Antibody substitutions against UPF0235 protein E6G90_06075

The target is UPF0235 protein E6G90_06075 from an Alphaproteobacteria bacterium: MPDHPLTLTGDGLRVAVRLAPQAKFDRLLGTAVAADGGRALKVSVTAPARGGRANEALLQLLARAWHLPRRNLSIVAGAASRNKTVRVTGDPGQLIAKLSAEIASLPGL

The starting antibody Fv, numbered sequentially along each chain: VH: QVQLVQSGAEVKKPGASVKVSCKVSGYNFTDLVMHWVRQAPGKGLEWMGGFFIEVSTGIYAQKFQGRVTMTEDTSTDTAYMELSSLRSEDTAVYYCATGNLNHFLLRWFGPWGQGTLVTVSS VL: QSVVTQPPSVSAAPGQKVTISCSGSSSTIGGRYVSWYQQLPGTAPKLLIYDNNKRPSGIPDRFSGSKSGTSATLGITGLQTGDEADYYCGTVDSIRKEAVFGGGTKLTVL

Folding the sequences together gives this model.
């Protein structure tokens, strides 16, 4: 299992995310070990967990943080769960290099 | 057992380029992120950049952006670092050091090569 | 000058304990993982500690790491003459998104 939340794909990468809705801040918090031994990016959003609002807040926050077009991000698993998979489309090499550096600079938990 | 074996010492004139090699054995080469770190005589360690072998993509420390190029040859399991426009302050031992895709790029460094001394003098 | 600082040297007798400090800021050590490296004379660095306090296989438990606030500490107990080396801390500069090392500490075992 990787010690990071990123998986290369043919059209970009996937990010494992643990979302905390109705939090005090919109913020990327760091990484944590999931129950299956994998790693997830912990993210908080102020938006409530209903009507897809927390999911949209998550994708907007990631797009801003990573300077990526919002349309290149989507939730491909776990839409109704706090444990989500986010698809990021683009050049896989550029994405893994960029996002690895961004996530490596976050606090460890 | 992972081993990293680097090319031999080099002497260069200012303005030249140098290309240091790092051959990997005992591990799946394409699973690696290869870091390059240098150490000037009597000085500390300085990270130069890291290269994702699987996708042939590197990130470079800002200090070296524009002068450093990292590459690989998967047929020989060898990583390369080329530093151009050499100056006397580039005299250092150059190390390759591994991470892999299962570890964060910038978090910690596993096995290291033995080092390659590059001397830049007129 | 390194943005992460270490004392230039420390010394102690065989069998004693020594600590080596690594001082940074909120953008380096504060909230980031710290690693430690041993460099024996004439050799490449070797990983001693990762993720603040974890030891790779083969590193004896007389080497320990800790972190508090914007500082990290390497502890070495039961000093041996073979521990005489340079020691470096490493972390991430979160502003530049780059790996950074402390300036190094020479340990002398007297």
């Amino acid at each position: 299992m990787p010690d990071h939340p990123l998986t290369l794909t043919g059209d970009g990468l996937r990010v494992a995310v643990r979302l905390a809705p109705q939090a005090k801040f919109d913020r990327l918090l760091g990484t944590a070990v999931a129950a299956d031994g994998g790693r997830a990016l912990k993210v908080s959003v102020t938006a409530p967990a209903r009507g897809g609002r927390a999911n949209e807040a998550l994708l907007q926050l990631l797009a801003r943080a990573w300077h990526l077009p919002r349309r290149n991000l989507s939730i491909v698993a776990g839409a109704a769960s706090r444990n989500k998979t986010v698809r990021v489309t683009g050049d896989p090499g550029q994405l893994i290099a960029k996002l690895s550096a961004e996530i490596a600079s976050l606090p460890g938990l | 057992q992972v081993q990293l074996v680097q090319s031999g010492a080099e002497v260069k004139k200012p303005g030249a380029s140098v290309k240091v090699s790092c051959k990997v054995s005992g591990y799946n080469f394409t699973d690696l992120v290869m870091h390059w770190v240098r150490q000037a005589p009597g000085k500390g360690l300085e990270w130069m950049g890291g290269f994702f072998i699987e996708v042939s993509t590197g990130i470079y420390a800002q200090k070296f952006q524009g002068r450093v190029t990292m590459t690989e040859d998967t047929s020989t399991d060898t990583a390369y670092m080329e530093l151009s426009s050499l100056r006397s302050e580039d005299t250092a031992v150059y190390y390759c050091a591994t991470g892999n895709l299962n570890h964060f790029l910038l978090r910690w460094f596993g096995p290291w090569g033995q080092g390659t001394l590059v001397t830049v003098s007129s | 000058q390194s943005v992460v600082t270490q004392p230039p040297s420390v010394s102690a007798a065989p069998g004693q304990k020594v600590t080596i400090s690594c001082s940074g800021s909120s953008s380096t050590i504060g909230g980031r993982y710290v690693s430690w490296y041993q460099q024996l004379p004439g050799t490449a660095p070797k990983l001693l500690i990762y993720d603040n306090n974890k030891r790779p296989s083969g590193i004896p438990d007389r080497f320990s790491g800790s972190k508090s606030g914007t500082s990290a500490t390497l502890g070495i107990t039961g000093l041996q003459t073979g521990d005489e080396a340079d020691y470096y801390c490493g972390t991430v500069d979160s502003i530049r998104k780059e790996a950074v090392f402390g300036g190094g500490t020479k340990l002398t075992v007297l």

All structures and binding effects described here are predicted by computation, and none has been measured.

1. What follows from heavy Val55→Ile, where the CDR-H2 valine rests against target Leu8 and Gly93? The mutant is far inferior by the score to the parent, the best design so far, which therefore stays. No reliable pose emerges, and the site may be too tight for an extra methyl group.

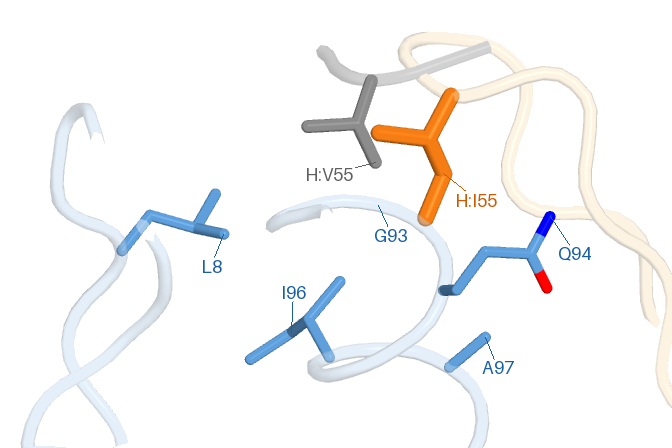
Heavy Val55→Ile is shown near target Leu8 and Gly93, with the old side chain gray, the new one orange and target residues blue. The close-ups each come from a single predicted structure, whose polar contacts are dashed; the discussion ignores those that don't recur across predictions.

2. Heavy His103 in CDR-H3 touches target Asp3 and makes a backbone hydrogen bond to it, while light Arg32 in CDR-L1 bonds to the backbone of target Ser105. How does heavy His103→Asn with light Arg32→Asn fare? The modelled interface deteriorates sharply, and both are discarded. The binder cannot be placed with confidence, and neither substitution can be blamed individually.

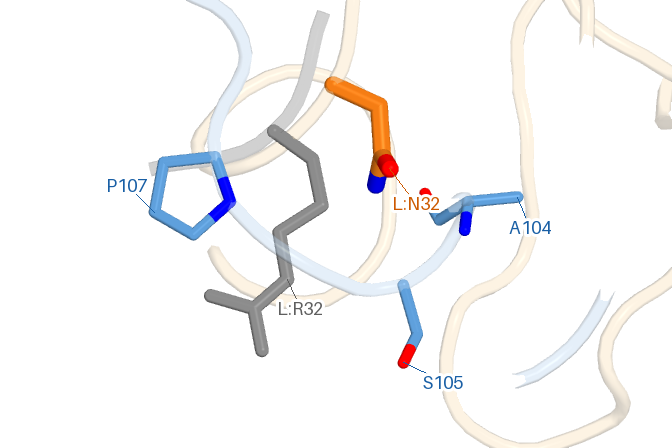
Light Arg32→Asn is shown near target Ala104, Ser105 and Pro107.

3. What does heavy Leu105→Pro do, given that this CDR-H3 leucine only grazes target Ser100? The mutant is inferior by the score and is dropped. Its pose is uncertain, perhaps because proline restricts the loop's backbone and removes an amide hydrogen.

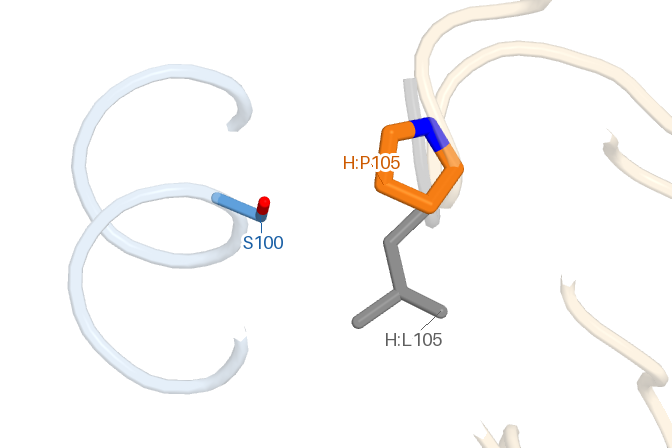
Heavy Leu105→Pro is shown beside target Ser100.

4. Heavy Asn102 in CDR-H3 lies against target Pro2 and pairs backbone to backbone with Asp3. What is the effect of heavy Asn102→Leu? The score is essentially unchanged, so the parent stays. The leucine meets target His4 and Pro5 instead, and heavy Leu105 reaches target Ala104, but heavy Leu101 and Phe104 lose backbone hydrogen bonds. New packing may roughly offset the lost bonds.

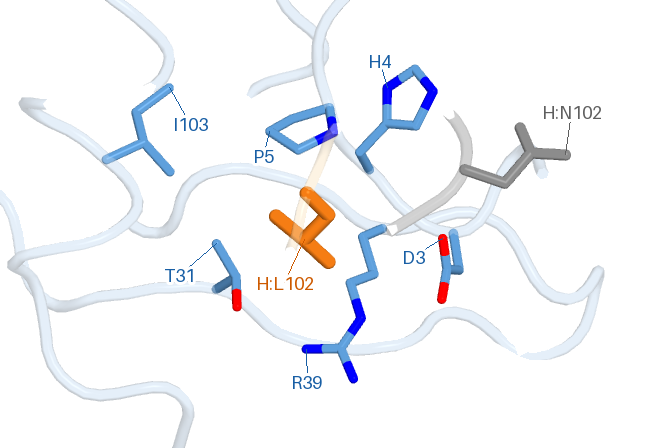
Heavy Asn102→Leu is shown near target Asp3, His4 and Pro5, with the old binder laid onto the new pose.

5. Heavy Phe104 in CDR-H3 contacts target Asp3, His4, Thr31, Ile103 and Ala104, and light Ser94 in CDR-L3 contacts target Ser105. What comes of heavy Phe104→Tyr with light Ser94→Tyr? The modelled interface deteriorates, and the pair is set aside. No dependable pose is found; either tyrosine could be crowding its site.

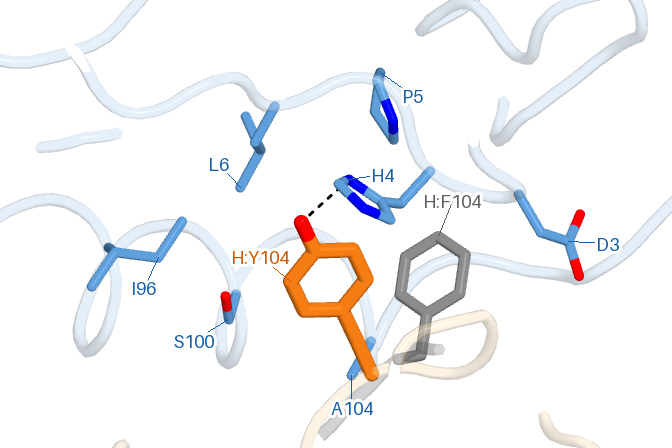
Heavy Phe104→Tyr is shown near target Asp3, His4 and Ala104.

6. How does light Gly31→Gln with light Arg32→Pro turn out, when these CDR-L1 residues hydrogen-bond to the backbone of target Gly108 and Ser105, respectively? By the score the mutant is inferior, leaving the parent in place. The pose is unresolved. Losing glycine and adding proline both limit backbone freedom, which may distort the loop.

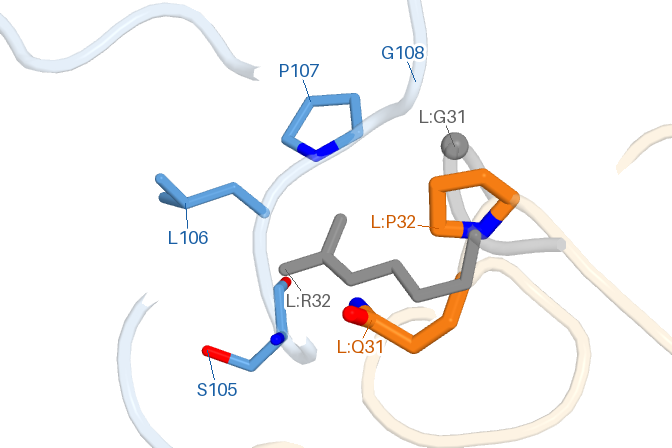
Light Gly31→Gln and Arg32→Pro are shown beside target Ser105 through Gly108.

7. What about heavy Leu105→Phe, where the leucine just brushes Ser100 in the target's helix? The modelled interface improves, and this mutant becomes the parent. The ring lies on target Ser100 and Ala101, and heavy Phe52 also reaches Ser100, although heavy Phe104 leaves target Ala104. These small helix residues probably offer a surface that a broad ring covers well.

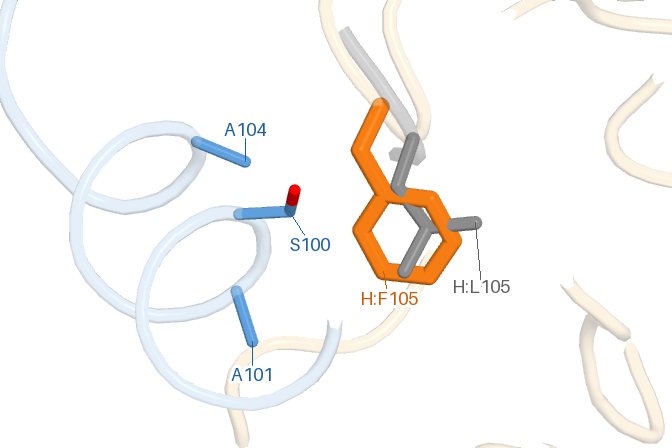
Heavy Leu105→Phe is shown with target Ser100, Ala101 and Ala104.

8. Heavy Phe52 in CDR-H2 now covers target Ile96, Ala97 and Ser100. Where does heavy Phe52→Leu lead? The result is far inferior by the score and is discarded. No convincing pose remains, suggesting that leucine, though hydrophobic, is too small to replace the ring on this helix face.

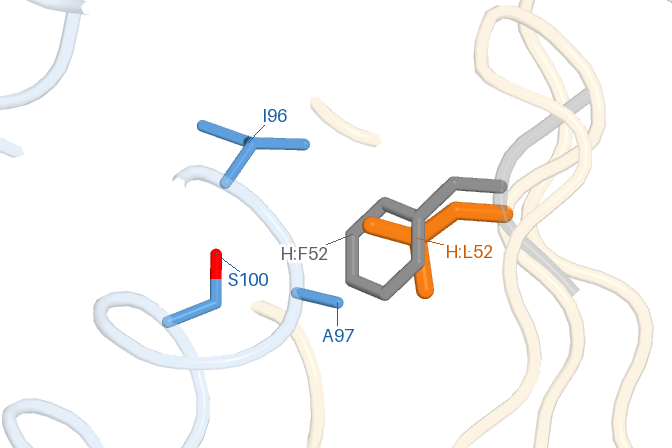
Heavy Phe52→Leu is shown with target Ile96, Ala97 and Ser100.

9. In the current parent, heavy Leu101 in CDR-H3 has no consistent target contact, while heavy Phe104 touches target Asp3, His4 and Ile103 and makes a backbone hydrogen bond to Asp3. What do heavy Leu101→Arg and Phe104→Leu do together? The modelled interface improves greatly, and both are carried forward. Arg101 makes a backbone hydrogen bond to target His4, Leu104 rests on His4, and heavy Phe105 extends to target Ala104. The loop may sit better, but the credit cannot be divided.

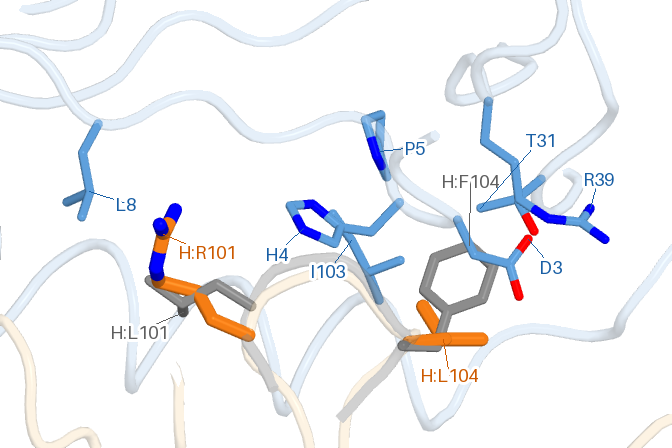
Heavy Leu101→Arg and Phe104→Leu are shown near target Asp3, His4 and Ile103.

10. With both residues engaging target His4, what results from heavy Arg101→Leu and Leu104→Asn? This mutant is far inferior by the score, so the parent stands. Neither new residue keeps a stable contact. Heavy Asn102 loses its hydrogen bond and heavy Arg107 its salt bridge to target Asp3, while heavy Phe105 leaves target Ala104. The pair appears to support much of CDR-H3's fit.

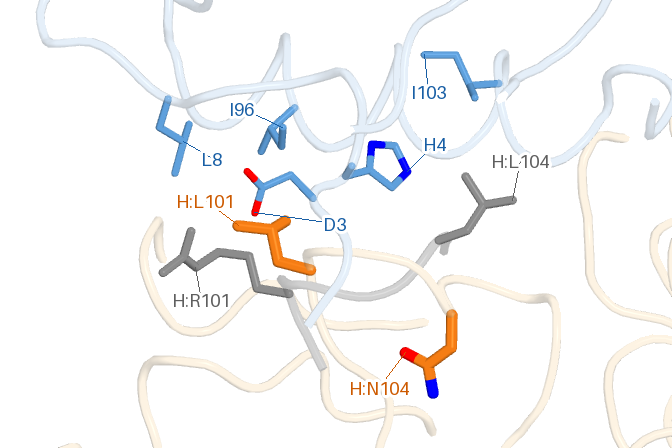
Heavy Arg101→Leu and Leu104→Asn are shown near target Asp3 and His4.

11. Heavy Asn102 bonds to the backbone of target Asp3, and light Arg32 to that of target Ser105. How does heavy Asn102→Arg with light Arg32→Lys compare? The modelled interface deteriorates, and neither is kept. Arg102 only skims target Leu8, Lys32 leans on target Ser105 and Leu106, and light Lys97 leaves target Ala101. Both hydrogen bonds disappear, which may account for the decline.

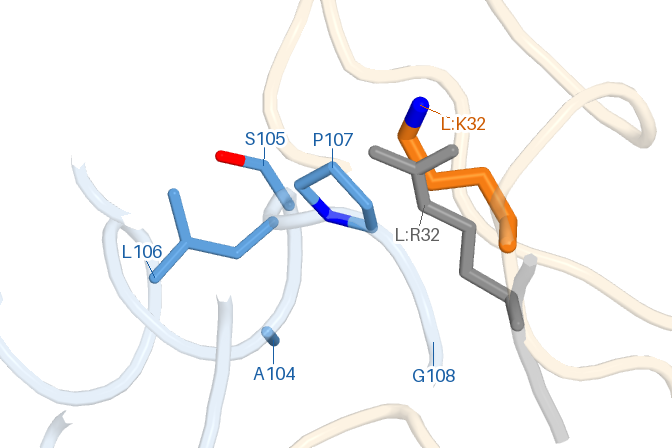
Light Arg32→Lys is shown with target Ala104 through Gly108.

12. What happens with light Ser94→Glu, where the serine sits against target Ser105? Inferior by the score, the mutant is dropped. The glutamate hardly reaches Ser105. Its bulk or its negative charge may be unwelcome beside a helix carrying target Glu102.

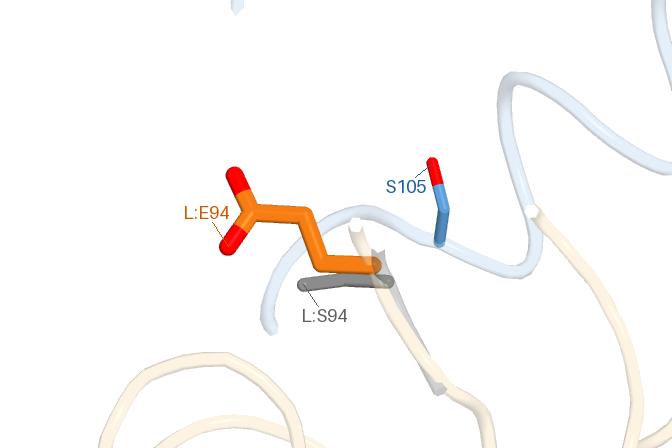
Light Ser94→Glu is shown beside target Ser105.

13. Heavy Phe105 spans target Ser100, Ala101 and Ala104. What does heavy Phe105→Leu do in this parent? The modelled interface deteriorates, so phenylalanine stays. Leucine keeps Ser100 and Ala101 but misses Ala104, and a new backbone hydrogen bond from heavy Leu104 to target Asp3 does not compensate. The ring's wider coverage seems to matter.

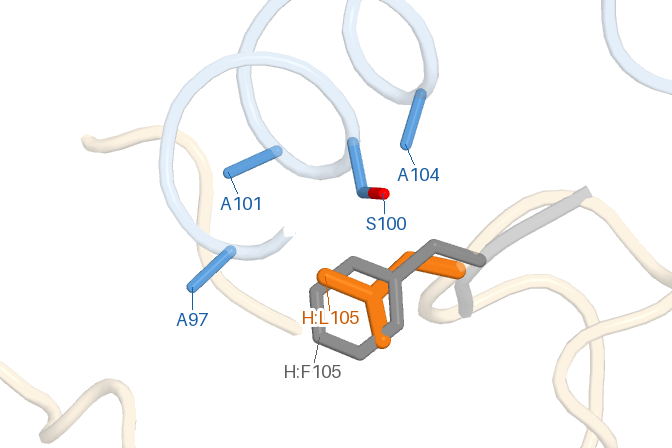
Heavy Phe105→Leu is shown with target Ser100, Ala101 and Ala104.

14. How does heavy Glu54→Trp fare, given that this CDR-H2 glutamate lies against target Leu8? The mutant is superior by the score and becomes the parent. Tryptophan only brushes target Leu8 and Ile96, while heavy His103 gains contact with target Asp3 and heavy Leu104 a backbone hydrogen bond to it. Removing a charge beside hydrophobic residues may help, as the ring's own contacts explain little.

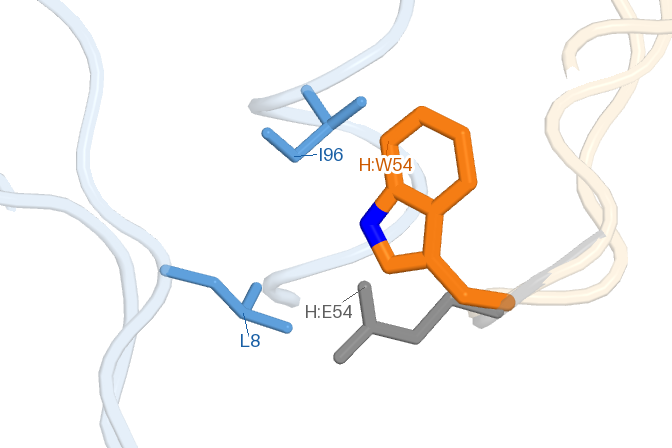
Heavy Glu54→Trp is shown with target Leu8 and Ile96.

15. Heavy Val55 still rests on target Leu8 and Gly93. What follows from heavy Val55→His? The modelled interface deteriorates severely, and valine is retained. Histidine keeps both contacts and adds target Pro92, but heavy Phe52 loses target Ile96 and light Lys97 loses target Ala101. As with isoleucine, a larger side chain may push the binder out of position.

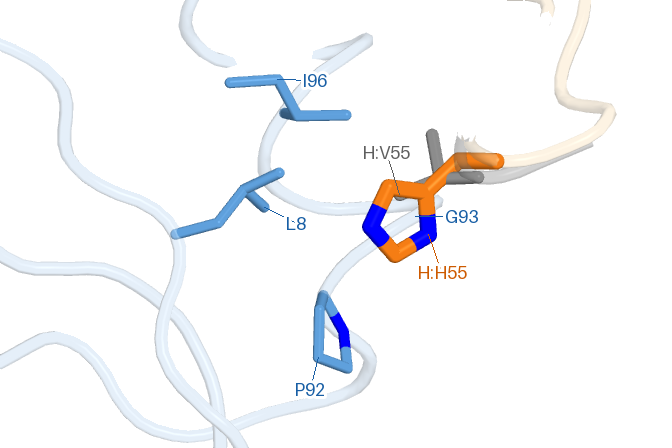
Heavy Val55→His is shown with target Leu8, Pro92, Gly93 and Ile96.

16. What does light Ser94→Gly do at the serine's contact with target Ser105? The modelled interface holds about level, and the parent stays. Glycine scarcely touches Ser105, so this contact probably contributes little, and the glutamate's cost more likely came from size or charge.

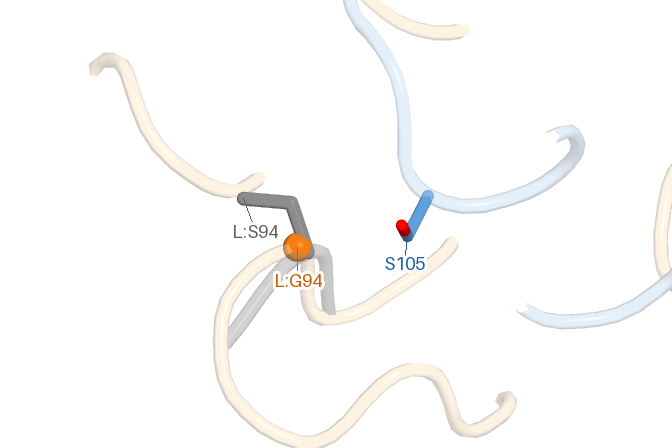
Light Ser94→Gly is shown beside target Ser105.

17. Heavy Ile59 in CDR-H2 contacts target Ala97, and heavy His103 contacts target Asp3. What comes of heavy Ile59→Phe with His103→Phe? By the score the mutant and parent are comparable, so neither substitution is adopted. Phe59 adds target Ala101, Phe103 only grazes target Asp3 and His4, and heavy Leu104 loses its hydrogen bond to Asp3. Gains and losses may cancel.

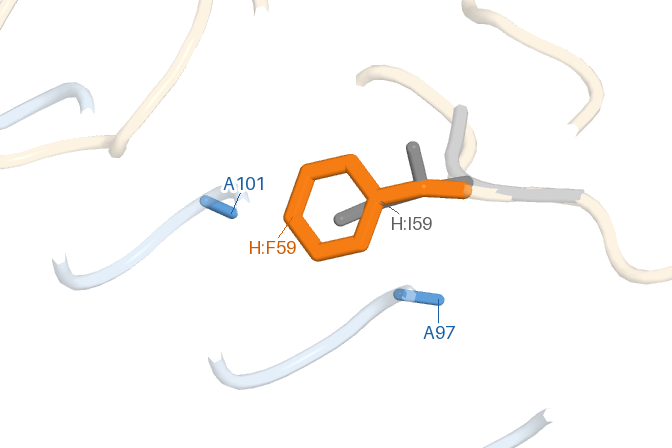
Heavy Ile59→Phe is shown with target Ala97 and Ala101.

The best design is mutant 14, which carries heavy Glu54→Trp, Leu101→Arg, Phe104→Leu and Leu105→Phe with an unchanged light chain. It is far superior to the start by the score, and its interface is predicted with confidence.

Its sequence is: VH: QVQLVQSGAEVKKPGASVKVSCKVSGYNFTDLVMHWVRQAPGKGLEWMGGFFIWVSTGIYAQKFQGRVTMTEDTSTDTAYMELSSLRSEDTAVYYCATGNRNHLFLRWFGPWGQGTLVTVSS VL: QSVVTQPPSVSAAPGQKVTISCSGSSSTIGGRYVSWYQQLPGTAPKLLIYDNNKRPSGIPDRFSGSKSGTSATLGITGLQTGDEADYYCGTVDSIRKEAVFGGGTKLTVL

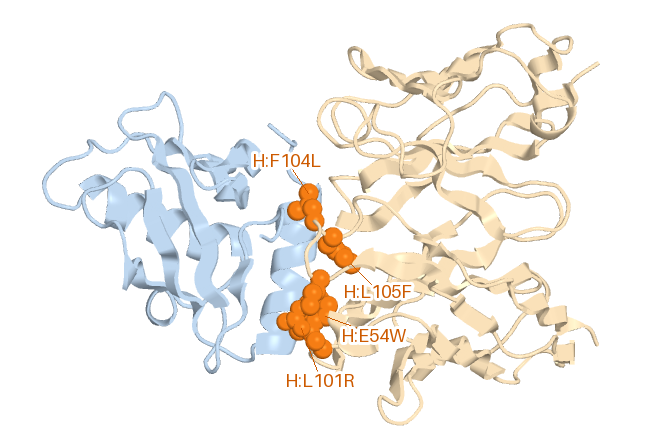
The final complex is shown with the target pale blue, the binder pale orange and the side chains that differ from the start as orange spheres.

Against this target, the predictions favor aromatic rings at heavy 52 and 105, covering the target helix from Ile96 to Ala104; leucine is inferior at both. Beside target Leu8 and Gly93, they favor compact valine at heavy 55 and tryptophan over glutamate at heavy 54. At target Asp3 and His4, they favor heavy Arg101 and Leu104 as a pair, within a loop that makes backbone hydrogen bonds and a salt bridge through heavy Arg107.

The light chain holds the target's C-terminal end, with Gly31 and Arg32 bonding to its backbone and Lys97 pairing with target Glu102. Those two CDR-L1 residues seem best retained, though they were only changed in double mutants, and light 94 suits a small, uncharged residue. The predictions disfavor extra bulk at heavy 55, proline at heavy 105 and glutamate at light 94.